Scientist: The target is an aminomethyltransferase folate-binding domain-containing protein from Gammaproteobacteria, and the design is an 83-residue minibinder.

Target sequence: MLSDRKQAERAGLLDLSVLSRRGFRGTKAVMHLEALQLPVPIKPNLASTTENGELVLRLSQKEFWVLGSLQDKGASIDTLDQCTLPADNCYSLFCQDSHAWLMLTGAHLPEIMAKVCGVDLREHGFPQGAIAQTSAARINVIVIHHQLKGIPCFSILCDSAAAEYLWDCLMDAMGEFGGKAIGISALVE

Starting design: DSLSARYSSDDEDGFHLEFEVDDRGNVHIVVRNESTGESLEIFAENPSREELRAIFKEALFFMLELGFPMPPFQKVLRVYNRL

Predicted complex (target, then binder):
């Protein structure tokens, strides 16, 4: 049996949907993120990682999602719910309720994704920090290339209703690479 | 009336889940890895909505740390999403 760390380095799949996440949309969303001392990705389809491990996604000129960190079990995002929004032109998005968050790890990410996704997600066209808004397994997904503790990761956001279906598709797709569901201990230790 | 879900070992690695919320709002949750003995038990008498969300979040994270099977994990997650 591989340790969780070795399994994550080979091929792992986790469901991180319990981690808090919050979106913001509007012409003042950039200003709001700056007031919260969060990084603002310079253009759509880029992600920035905070020092505490949050992911700030820019999905359009005016739309941002902030994904919670495993390091604090999403606590910093829970604090965002208490912050006052600008009076207008910046609106909260409740992406925690609408979207599930799955995460694929390890050495075979592009090869696994190629079984379910028609977009080329290899490093040269999909480097760390890149976002792809596309389809996988015939459902709409947001794919984020990042890393945790030196392990490459694709975070995959999808409609909450499709999470179990997508999970099964990804489990099947990673089978030839020895992929397995993993726990979070290897990613936070 | 109360709802109870029990997840038992179905092959090699047994996991145990008890999840009960009675009609008075009292909560009892047990999550255990039968192979390692790692466990979490939470009882709360009529918790507030905020307390209930925190209890479910704690249980879900513990299940995630254990690598709990997806079907029972998703059942608890669906309840959490409706709180």
């Amino acid at each position: 049996m591989l340790s969780d760390r070795k399994q994550a380095e080979r091929a792992g799949l986790l469901d991180l949907s319990v981690l808090s996440r919050r979106g913001f949309r509007g012409t003042k969303a950039v200003m709001h993120l700056e007031a919260l001392q969060l990084p603002v990705p310079i253009k759509p389809n880029l992600a920035s990682t905070t020092e505490n491990g949050e992911l700030v996604l820019r999905l359009s000129q005016k739309e941002f999602w902030v994904l919670g960190s495993l390091q604090d079990k999403g606590a910093s995002i829970d604090t965002l719910d208490q912050c006052t929004l600008p009076a207008d032109n910046c609106y909260s998005l409740f992406c925690q309720d609408s979207h599930a968050w799955l995460m694929l790890t390890g050495a075979h990410l592009p090869e696994i994704m190629a079984k379910v996704c028609g977009v080329d997600l290899r490093e040269h066209g999909f480097p760390q920090g890149a976002i792809a808004q596309t389809s996988a397994a015939r459902i709409n997904v947001i794919v984020i290339h990042h890393q945790l503790k030196g392990i490459p990761c694709f975070s995959i956001l999808c409609d909450s209703a499709a999470a179990e279906y997508l999970w099964d598709c990804l489990m099947d797709a990673m089978g030839e690479f020895g992929g397995k569901a993993i726990g979070i201990s290897a990613l936070v230790e | 009336d109360s709802l109870s879900a029990r997840y038992s070992s179905d092959d090699e690695d047994g996991f145990h889940l008890e999840f009960e919320v009675d009609d008075r709002g009292n909560v009892h949750i047990v999550v255990r890895n039968e192979s390692t003995g790692e466990s979490l038990e939470i009882f709360a008498e009529n918790p507030s909505r905020e307390e209930l969300r925190a209890i479910f979040k704690e249980a879900l994270f513990f299940m995630l740390e254990l690598g709990f099977p997806m079907p029972p994990f998703q059942k608890v997650l669906r309840v959490y999403n409706r709180l």

How does the binder sit?

Colleague: All the structures and outcomes here are computed, with no experiment behind them. The binder rests on the target through two helices. On the first, Leu60, Phe61 and Leu64 cover a largely hydrophobic patch formed by target loop residues Val18, Leu19, Lys73 and Ile184. Binder Lys57 and Glu65 form salt bridges with target Asp78 and Lys73, respectively.

On the second helix, Met70 lies against target Asp15 and Trp167, Phe73 against target Asp15, and Leu77 against target Ser17 and Val18. Binder Gln74 and Arg78 meet Glu164 on a target helix, the arginine through a salt bridge.

Scientist: Each step builds on the best design so far, the parent. What does Thr36Ser do?

Colleague: It is predicted to be neutral, so the parent stays. Neither side chain makes lasting contact with the target from this binder loop. The salt bridge from binder Glu65 to target Lys73 disappears, at no apparent cost.

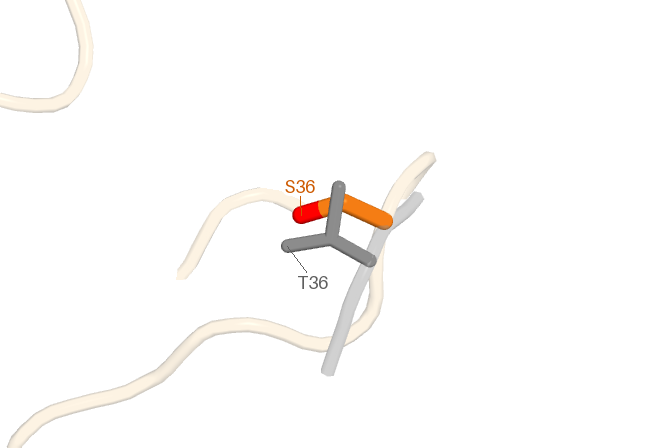
Thr36Ser, with the old side chain gray and the new one orange; target residues, blue in close-ups, are too distant to appear here. Only one of the repeated predictions is pictured each time, with dashes for its possible hydrogen bonds; the text counts only contacts that most of the models share.

Scientist: What about Pro71Lys, in the second helix?

Colleague: That is predicted to improve binding and is carried forward. The proline has no stable target contact, and the lysine only grazes target Glu164. Nearby, binder Met70 gains packing on target Ala163 and Glu164, and binder Phe73 reaches target Val18, while binder Gln74 leaves Glu164. Removing proline's backbone constraint may let the helix settle more favorably.

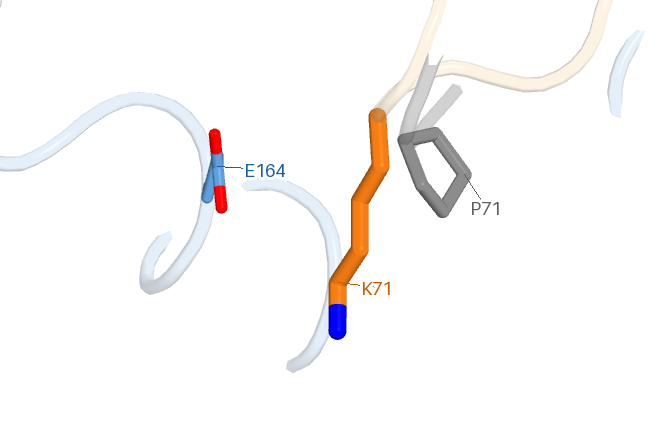
Pro71Lys beside target Glu164.

Scientist: And Gln74Leu, a turn further along?

Colleague: The predicted effect is negative, so glutamine stays. In the parent it donates a hydrogen bond to target Asp15. Leucine cannot, and rests on target Glu164 instead. The packing just gained by binder Met70 and Phe73 also goes. This acidic part of the target seems to favor a polar partner.

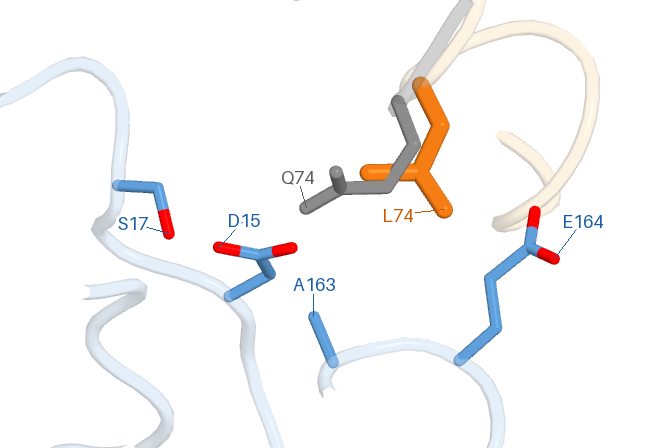
Gln74Leu with target Asp15, Ser17, Ala163 and Glu164.

Scientist: How does Gly67Ser fare together with Gln74Val?

Colleague: The pair is inferior by the score, and neither is kept. Ser67, in the loop between the binder's helices, adds a hydrogen bond to the backbone of target Gly183, which glycine only brushes. Val74 trades the bond to target Asp15 for packing on target Glu164. That echoes the leucine result, though the two substitutions' effects cannot be separated.

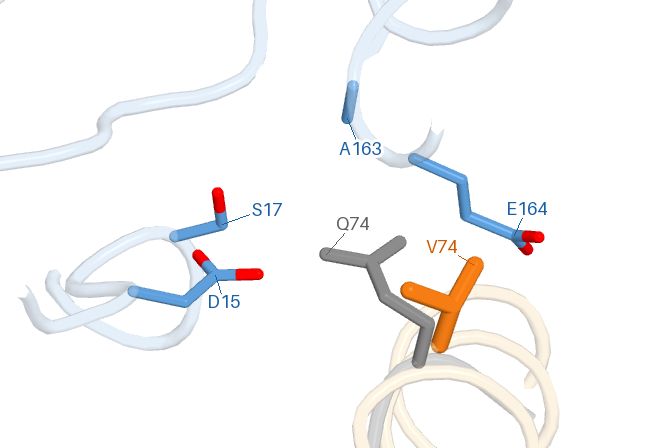
Gln74Val with target Asp15, Ser17, Ala163 and Glu164.

Scientist: What happens with Phe73Lys, also in the second helix?

Colleague: It is predicted to be harmless, without displacing the parent. The ring lies against target Asp15 and Val18, whereas lysine scarcely reaches Asp15. Binder Met70 picks up contact with that aspartate, perhaps compensating. In this parent, the ring appears dispensable.

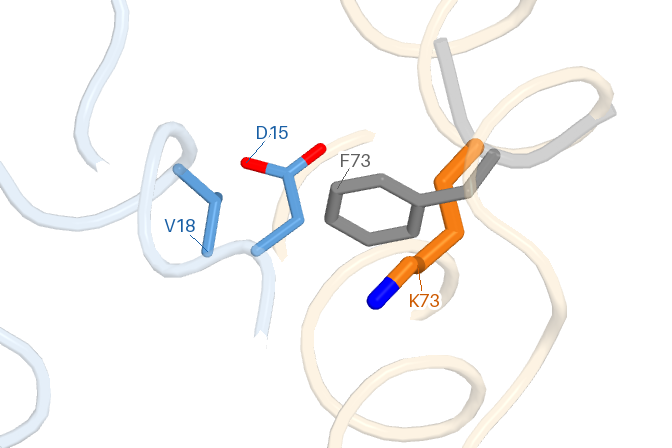
Phe73Lys near target Asp15 and Val18.

Scientist: Suppose each helix takes a substitution, Glu65Tyr and Met70Ser.

Colleague: Together they are predicted to be beneficial, and both enter the parent. Tyr65 keeps the glutamate's contact with target Ile184 and extends to Ser185. Ser70 gives up methionine's packing on target Ala163 and Glu164, stays against Trp167, and hydrogen-bonds to Asp15, a natural partner for a hydroxyl.

Binder Leu64, Pro69 and Lys71 also settle against target Leu14, Trp167 and Glu164, respectively, although binder Lys57 loses its hydrogen bond to the backbone of target Lys73. Neither substitution can take the credit alone.

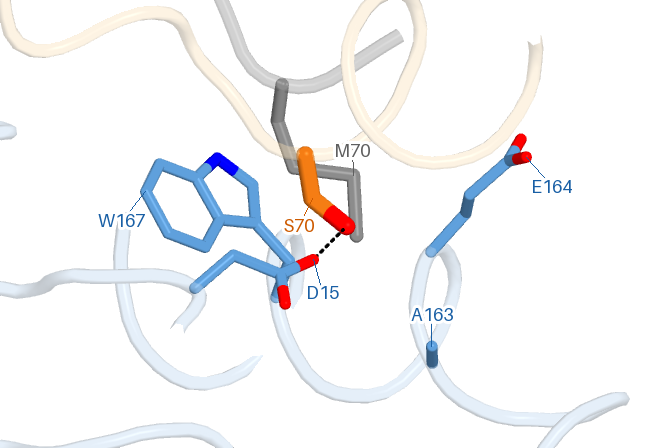
Met70Ser among target Asp15, Ala163, Glu164 and Trp167.

Scientist: What does Phe61Ile do in the first helix?

Colleague: It is predicted to impair binding and is dropped. Phenylalanine spans target Val18, Leu19 and Lys73, while isoleucine retains only Lys73. It is still hydrophobic, but probably too short to cover the patch.

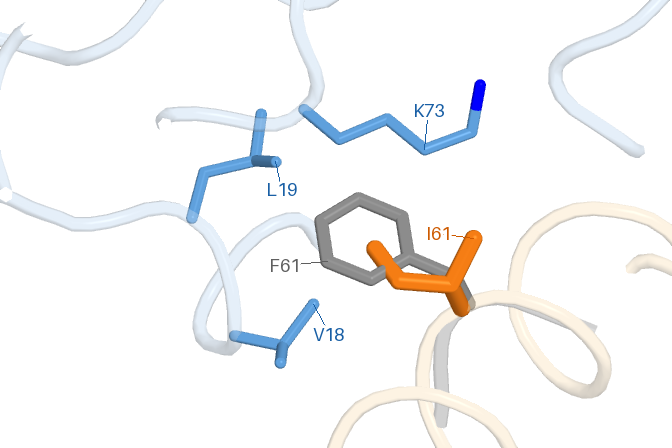
Phe61Ile facing target Val18, Leu19 and Lys73.

Scientist: And Leu64Phe, on the same helix?

Colleague: The predicted effect is strongly negative, so leucine remains. Phenylalanine keeps leucine's contacts with target Leu14, Leu16 and Ile184, including the backbone hydrogen bond to Ile184, and adds target Val18 and Leu70. However, binder Leu77 loses its hold on Val18. The larger ring may crowd the site, gaining contacts at the expense of the overall fit.

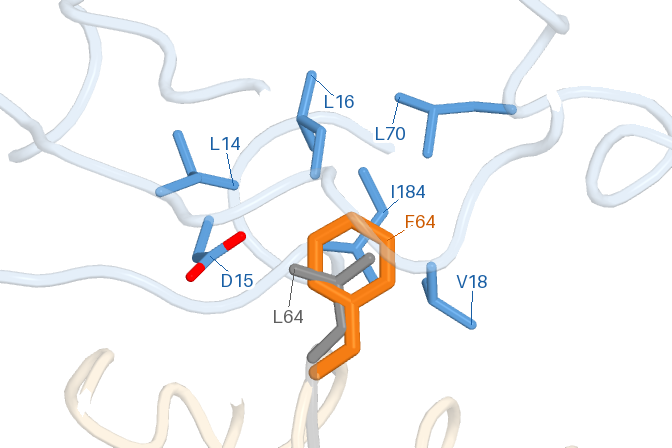
Leu64Phe amid target Leu14, Leu16, Val18, Leu70 and Ile184.

Scientist: How about Phe61Leu with Lys71Gly?

Colleague: This step is predicted to be harmful, and the parent stands. Like isoleucine, Leu61 touches target Lys73 but misses Val18 and Leu19. Gly71 loses most of lysine's contact with target Glu164, and glycine also tends to destabilize helices. Either change could contribute.

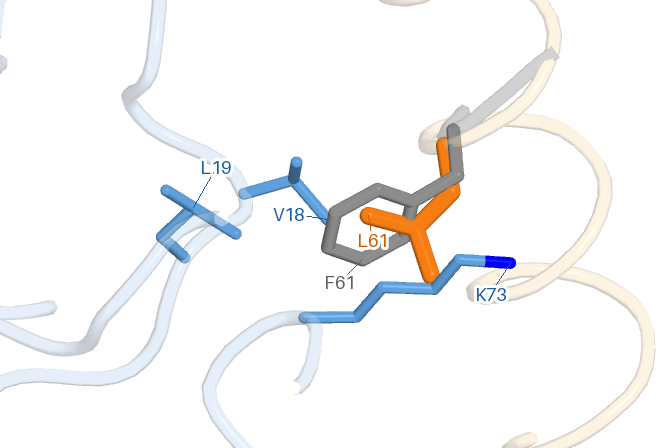
Phe61Leu with target Val18, Leu19 and Lys73.

Scientist: What comes of Phe61Ala alone?

Colleague: It is far inferior by the score and is set aside. Of the ring's contacts, only a faint one with target Lys73 survives. Binder Leu64 now reaches target Leu19, but that apparently cannot replace the missing aromatic surface.

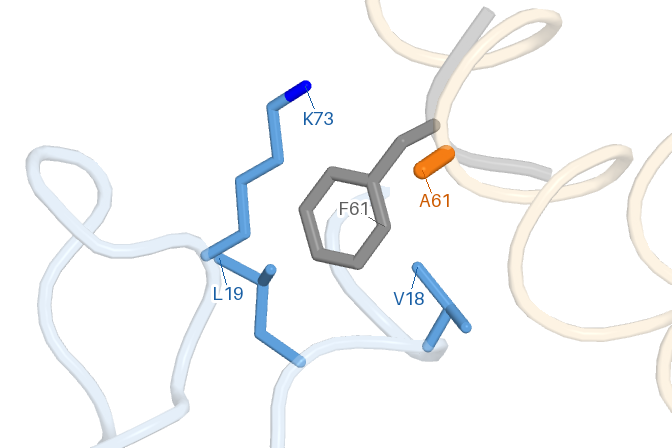
Phe61Ala with target Val18, Leu19 and Lys73.

Scientist: And Phe61Arg?

Colleague: Arginine is predicted to be strongly deleterious, so phenylalanine stays. It lies along target Lys73 and hydrogen-bonds to its backbone, yet abandons Val18 and Leu19. Binder Leu64 exchanges target Leu14 for Leu19. Length and a new polar bond seem poor replacements for a broad nonpolar face.

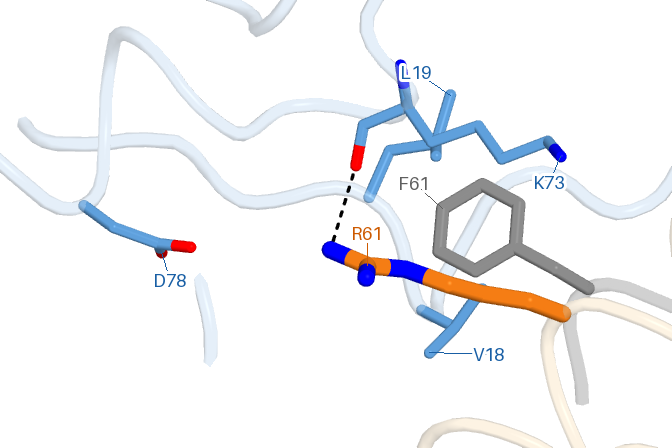
Phe61Arg with target Val18, Leu19, Lys73 and Asp78.

Scientist: Back on the second helix, what does Lys71Arg do?

Colleague: The predicted effect is negligible, and lysine is retained. Both side chains rest against target Glu164, and arginine adds a salt bridge to it. Binder Arg78 already pairs with that glutamate, which may leave little to gain.

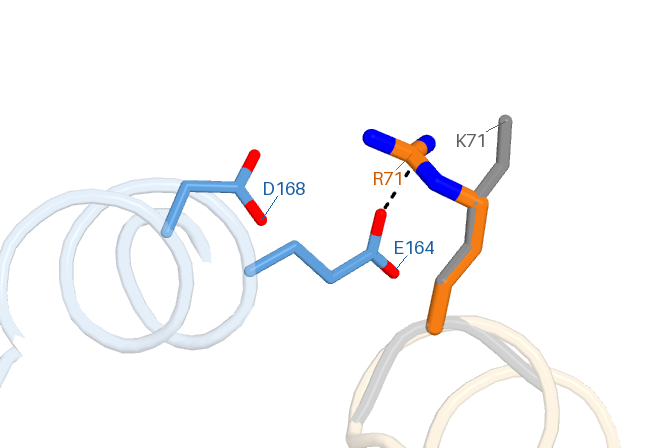
Lys71Arg near target Glu164 and Asp168.

Scientist: How does Leu64Val compare with the parent?

Colleague: They are about level by the score, so the parent is unchanged. Valine no longer reaches target Leu14 or Leu16, but preserves the packing and backbone hydrogen bond with target Ile184. Binder Tyr65 adds its own backbone bond to Ile184. Position 64 appears to tolerate a smaller side chain much more readily than a larger one.

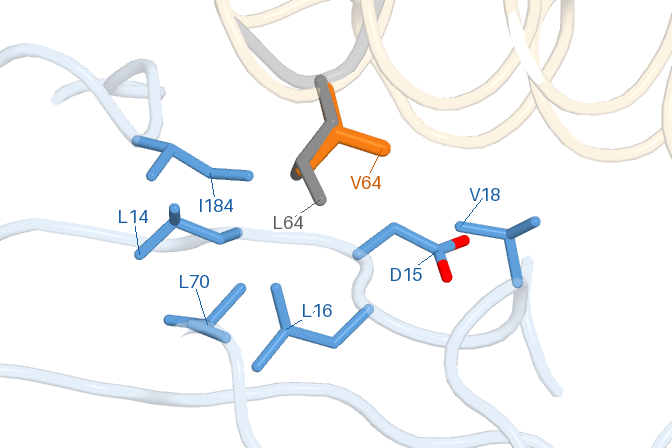
Leu64Val amid target Leu14, Leu16, Val18, Leu70 and Ile184.

Scientist: What about Tyr65Trp combined with Gln74Leu?

Colleague: That is predicted to impair binding greatly, and both are discarded. Trp65 keeps tyrosine's contacts with target Ile184 and Ser185 and adds Val188. In this parent, Gln74 hydrogen-bonds to target Asp15 and Ser17 and lies against Ala163 and Glu164; leucine keeps only the Glu164 contact. Binder Ser70 also lets go of Asp15, and binder Pro69 of target Trp167, though binder Tyr80 reaches target Val18. The lost polar bonds are a plausible cause, given Gln74Leu's earlier result, but tryptophan's share is unknown.

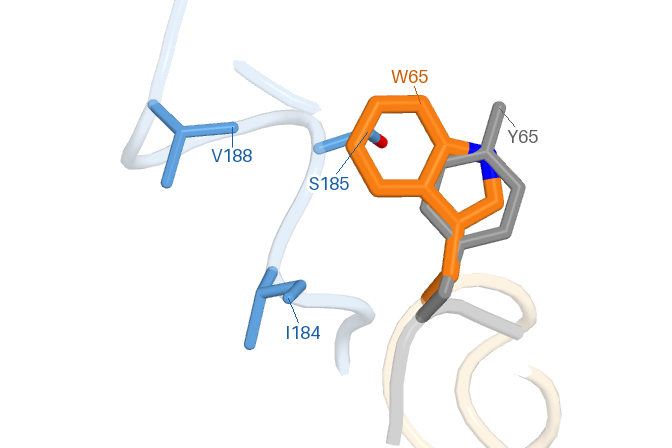
Tyr65Trp beside target Ile184, Ser185 and Val188.

Scientist: What happens with Gly67Tyr in the connecting loop?

Colleague: It is predicted to be very harmful, so glycine stays. Glycine skims target Ala181, Ile182 and Gly183, while tyrosine, for all its size, only brushes Gly183. Binder Lys57 and Tyr80 gain contacts, but binder Ser70 loses target Asp15 and binder Leu64 loses target Leu14. The loop may need glycine's small size or backbone freedom to position the helices.

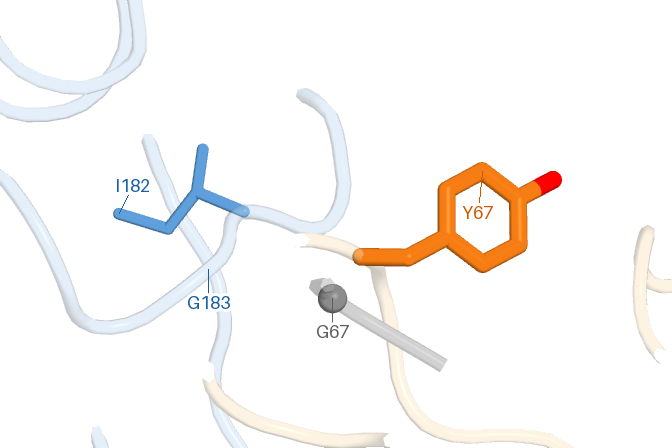
Gly67Tyr next to target Ile182 and Gly183.

Scientist: And Leu60Trp with Phe73Asn?

Colleague: The pair falls far below the parent by the score and is not kept. Trp60 sits on target Val18 as leucine does. Asn73 gives up the ring's contacts with target Asp15, Ser17 and Val18 and just grazes Glu164. The whole binder shifts, with its Leu64 and Pro69 losing packing and its Lys71 meeting target Trp167 and Asp168. Extra bulk at 60 or the missing ring at 73 could be responsible.

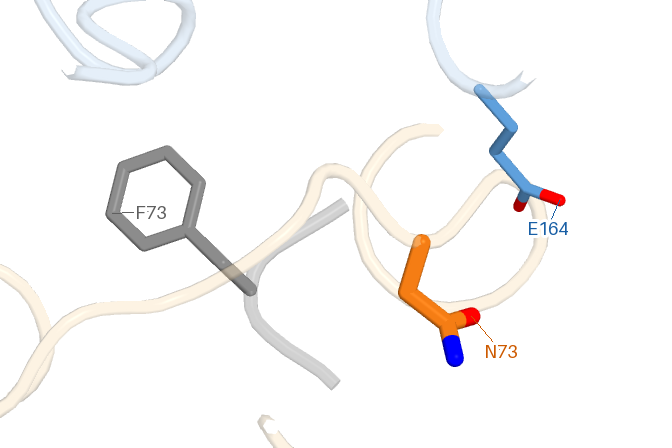
Phe73Asn near target Glu164, with the old binder laid onto the new pose.

Scientist: What does Leu77Glu do in the second helix?

Colleague: Its predicted effect is sharply negative, and leucine is retained. Packing against target Ser17 and Val18 gives way to a negative charge close to target Asp15. Binder Leu64 and Pro69 lose contacts too. Repulsion and lost hydrophobic contact probably act together.

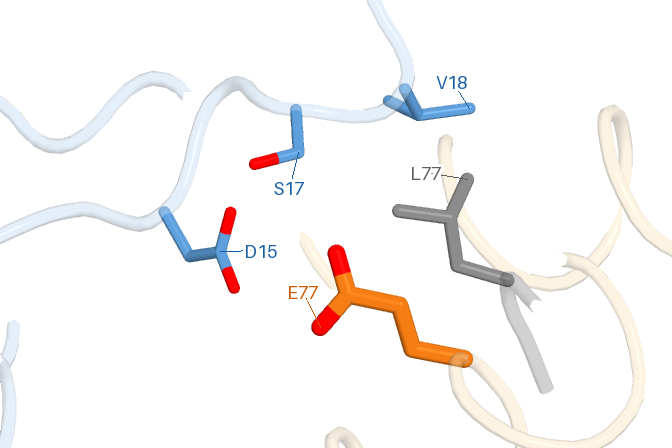
Leu77Glu with target Asp15, Ser17 and Val18.

Scientist: How about Phe15Arg, on the binder's second strand?

Colleague: It is predicted to be helpful and joins the parent. Phenylalanine has no lasting target contact, whereas the long arginine donates a hydrogen bond to the backbone of target Ala181. Binder Tyr65 loses its packing on target Ile184, but the added anchor outside the helices seems to outweigh that.

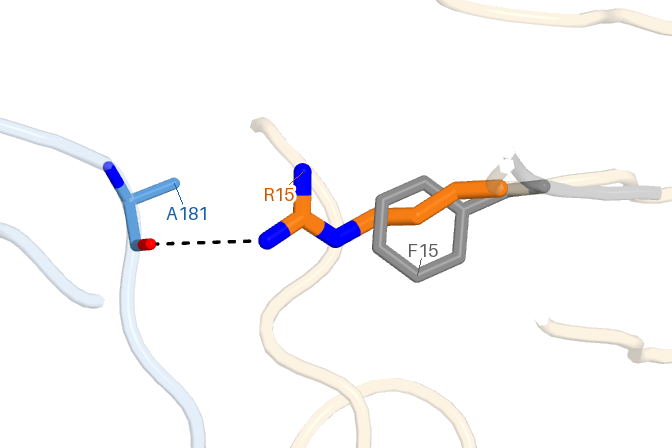
Phe15Arg beside target Ala181.

Scientist: Which design is best overall?

Colleague: The one carrying Phe15Arg, Glu65Tyr, Met70Ser and Pro71Lys. It is far superior to the start by the score, and its interface is predicted with confidence.

Final design: DSLSARYSSDDEDGRHLEFEVDDRGNVHIVVRNESTGESLEIFAENPSREELRAIFKEALFFMLYLGFPSKPFQKVLRVYNRL

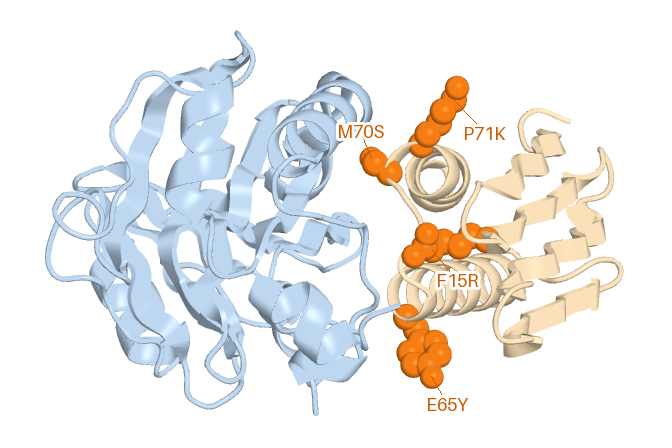
The final complex, with the target pale blue, the binder pale orange and the side chains that differ from the start as orange spheres.

Scientist: So what does this target want from a binder?

Colleague: The predictions favor well-fitted hydrophobic cover over target Val18, Leu19 and Ile184. On the binder, that means phenylalanine at 61, which outranks every replacement tried, leucine at 77, and a modest aliphatic residue, leucine or valine, at 64. Binder Leu60 shares that surface, though it is never varied alone.

Around target Asp15 and Ser17, they favor hydrogen-bond donors, most clearly binder Gln74. Binder Ser70 joins that network, with its benefit seen only alongside Tyr65. They also favor an arginine at binder position 15 reaching the target backbone, glycine at 67, and lysine or arginine rather than proline at 71. The salt bridges from binder Lys57 and Arg78 are present at both start and finish, but their worth is untested.

The predictions argue against bulky rings at binder positions 64 and 67, smaller or charged residues at 61, nonpolar residues at 74, and an acid at 77 beside target Asp15. Added contacts alone are a poor guide: the favored designs keep both the hydrophobic cover and the neighboring hydrogen bonds intact.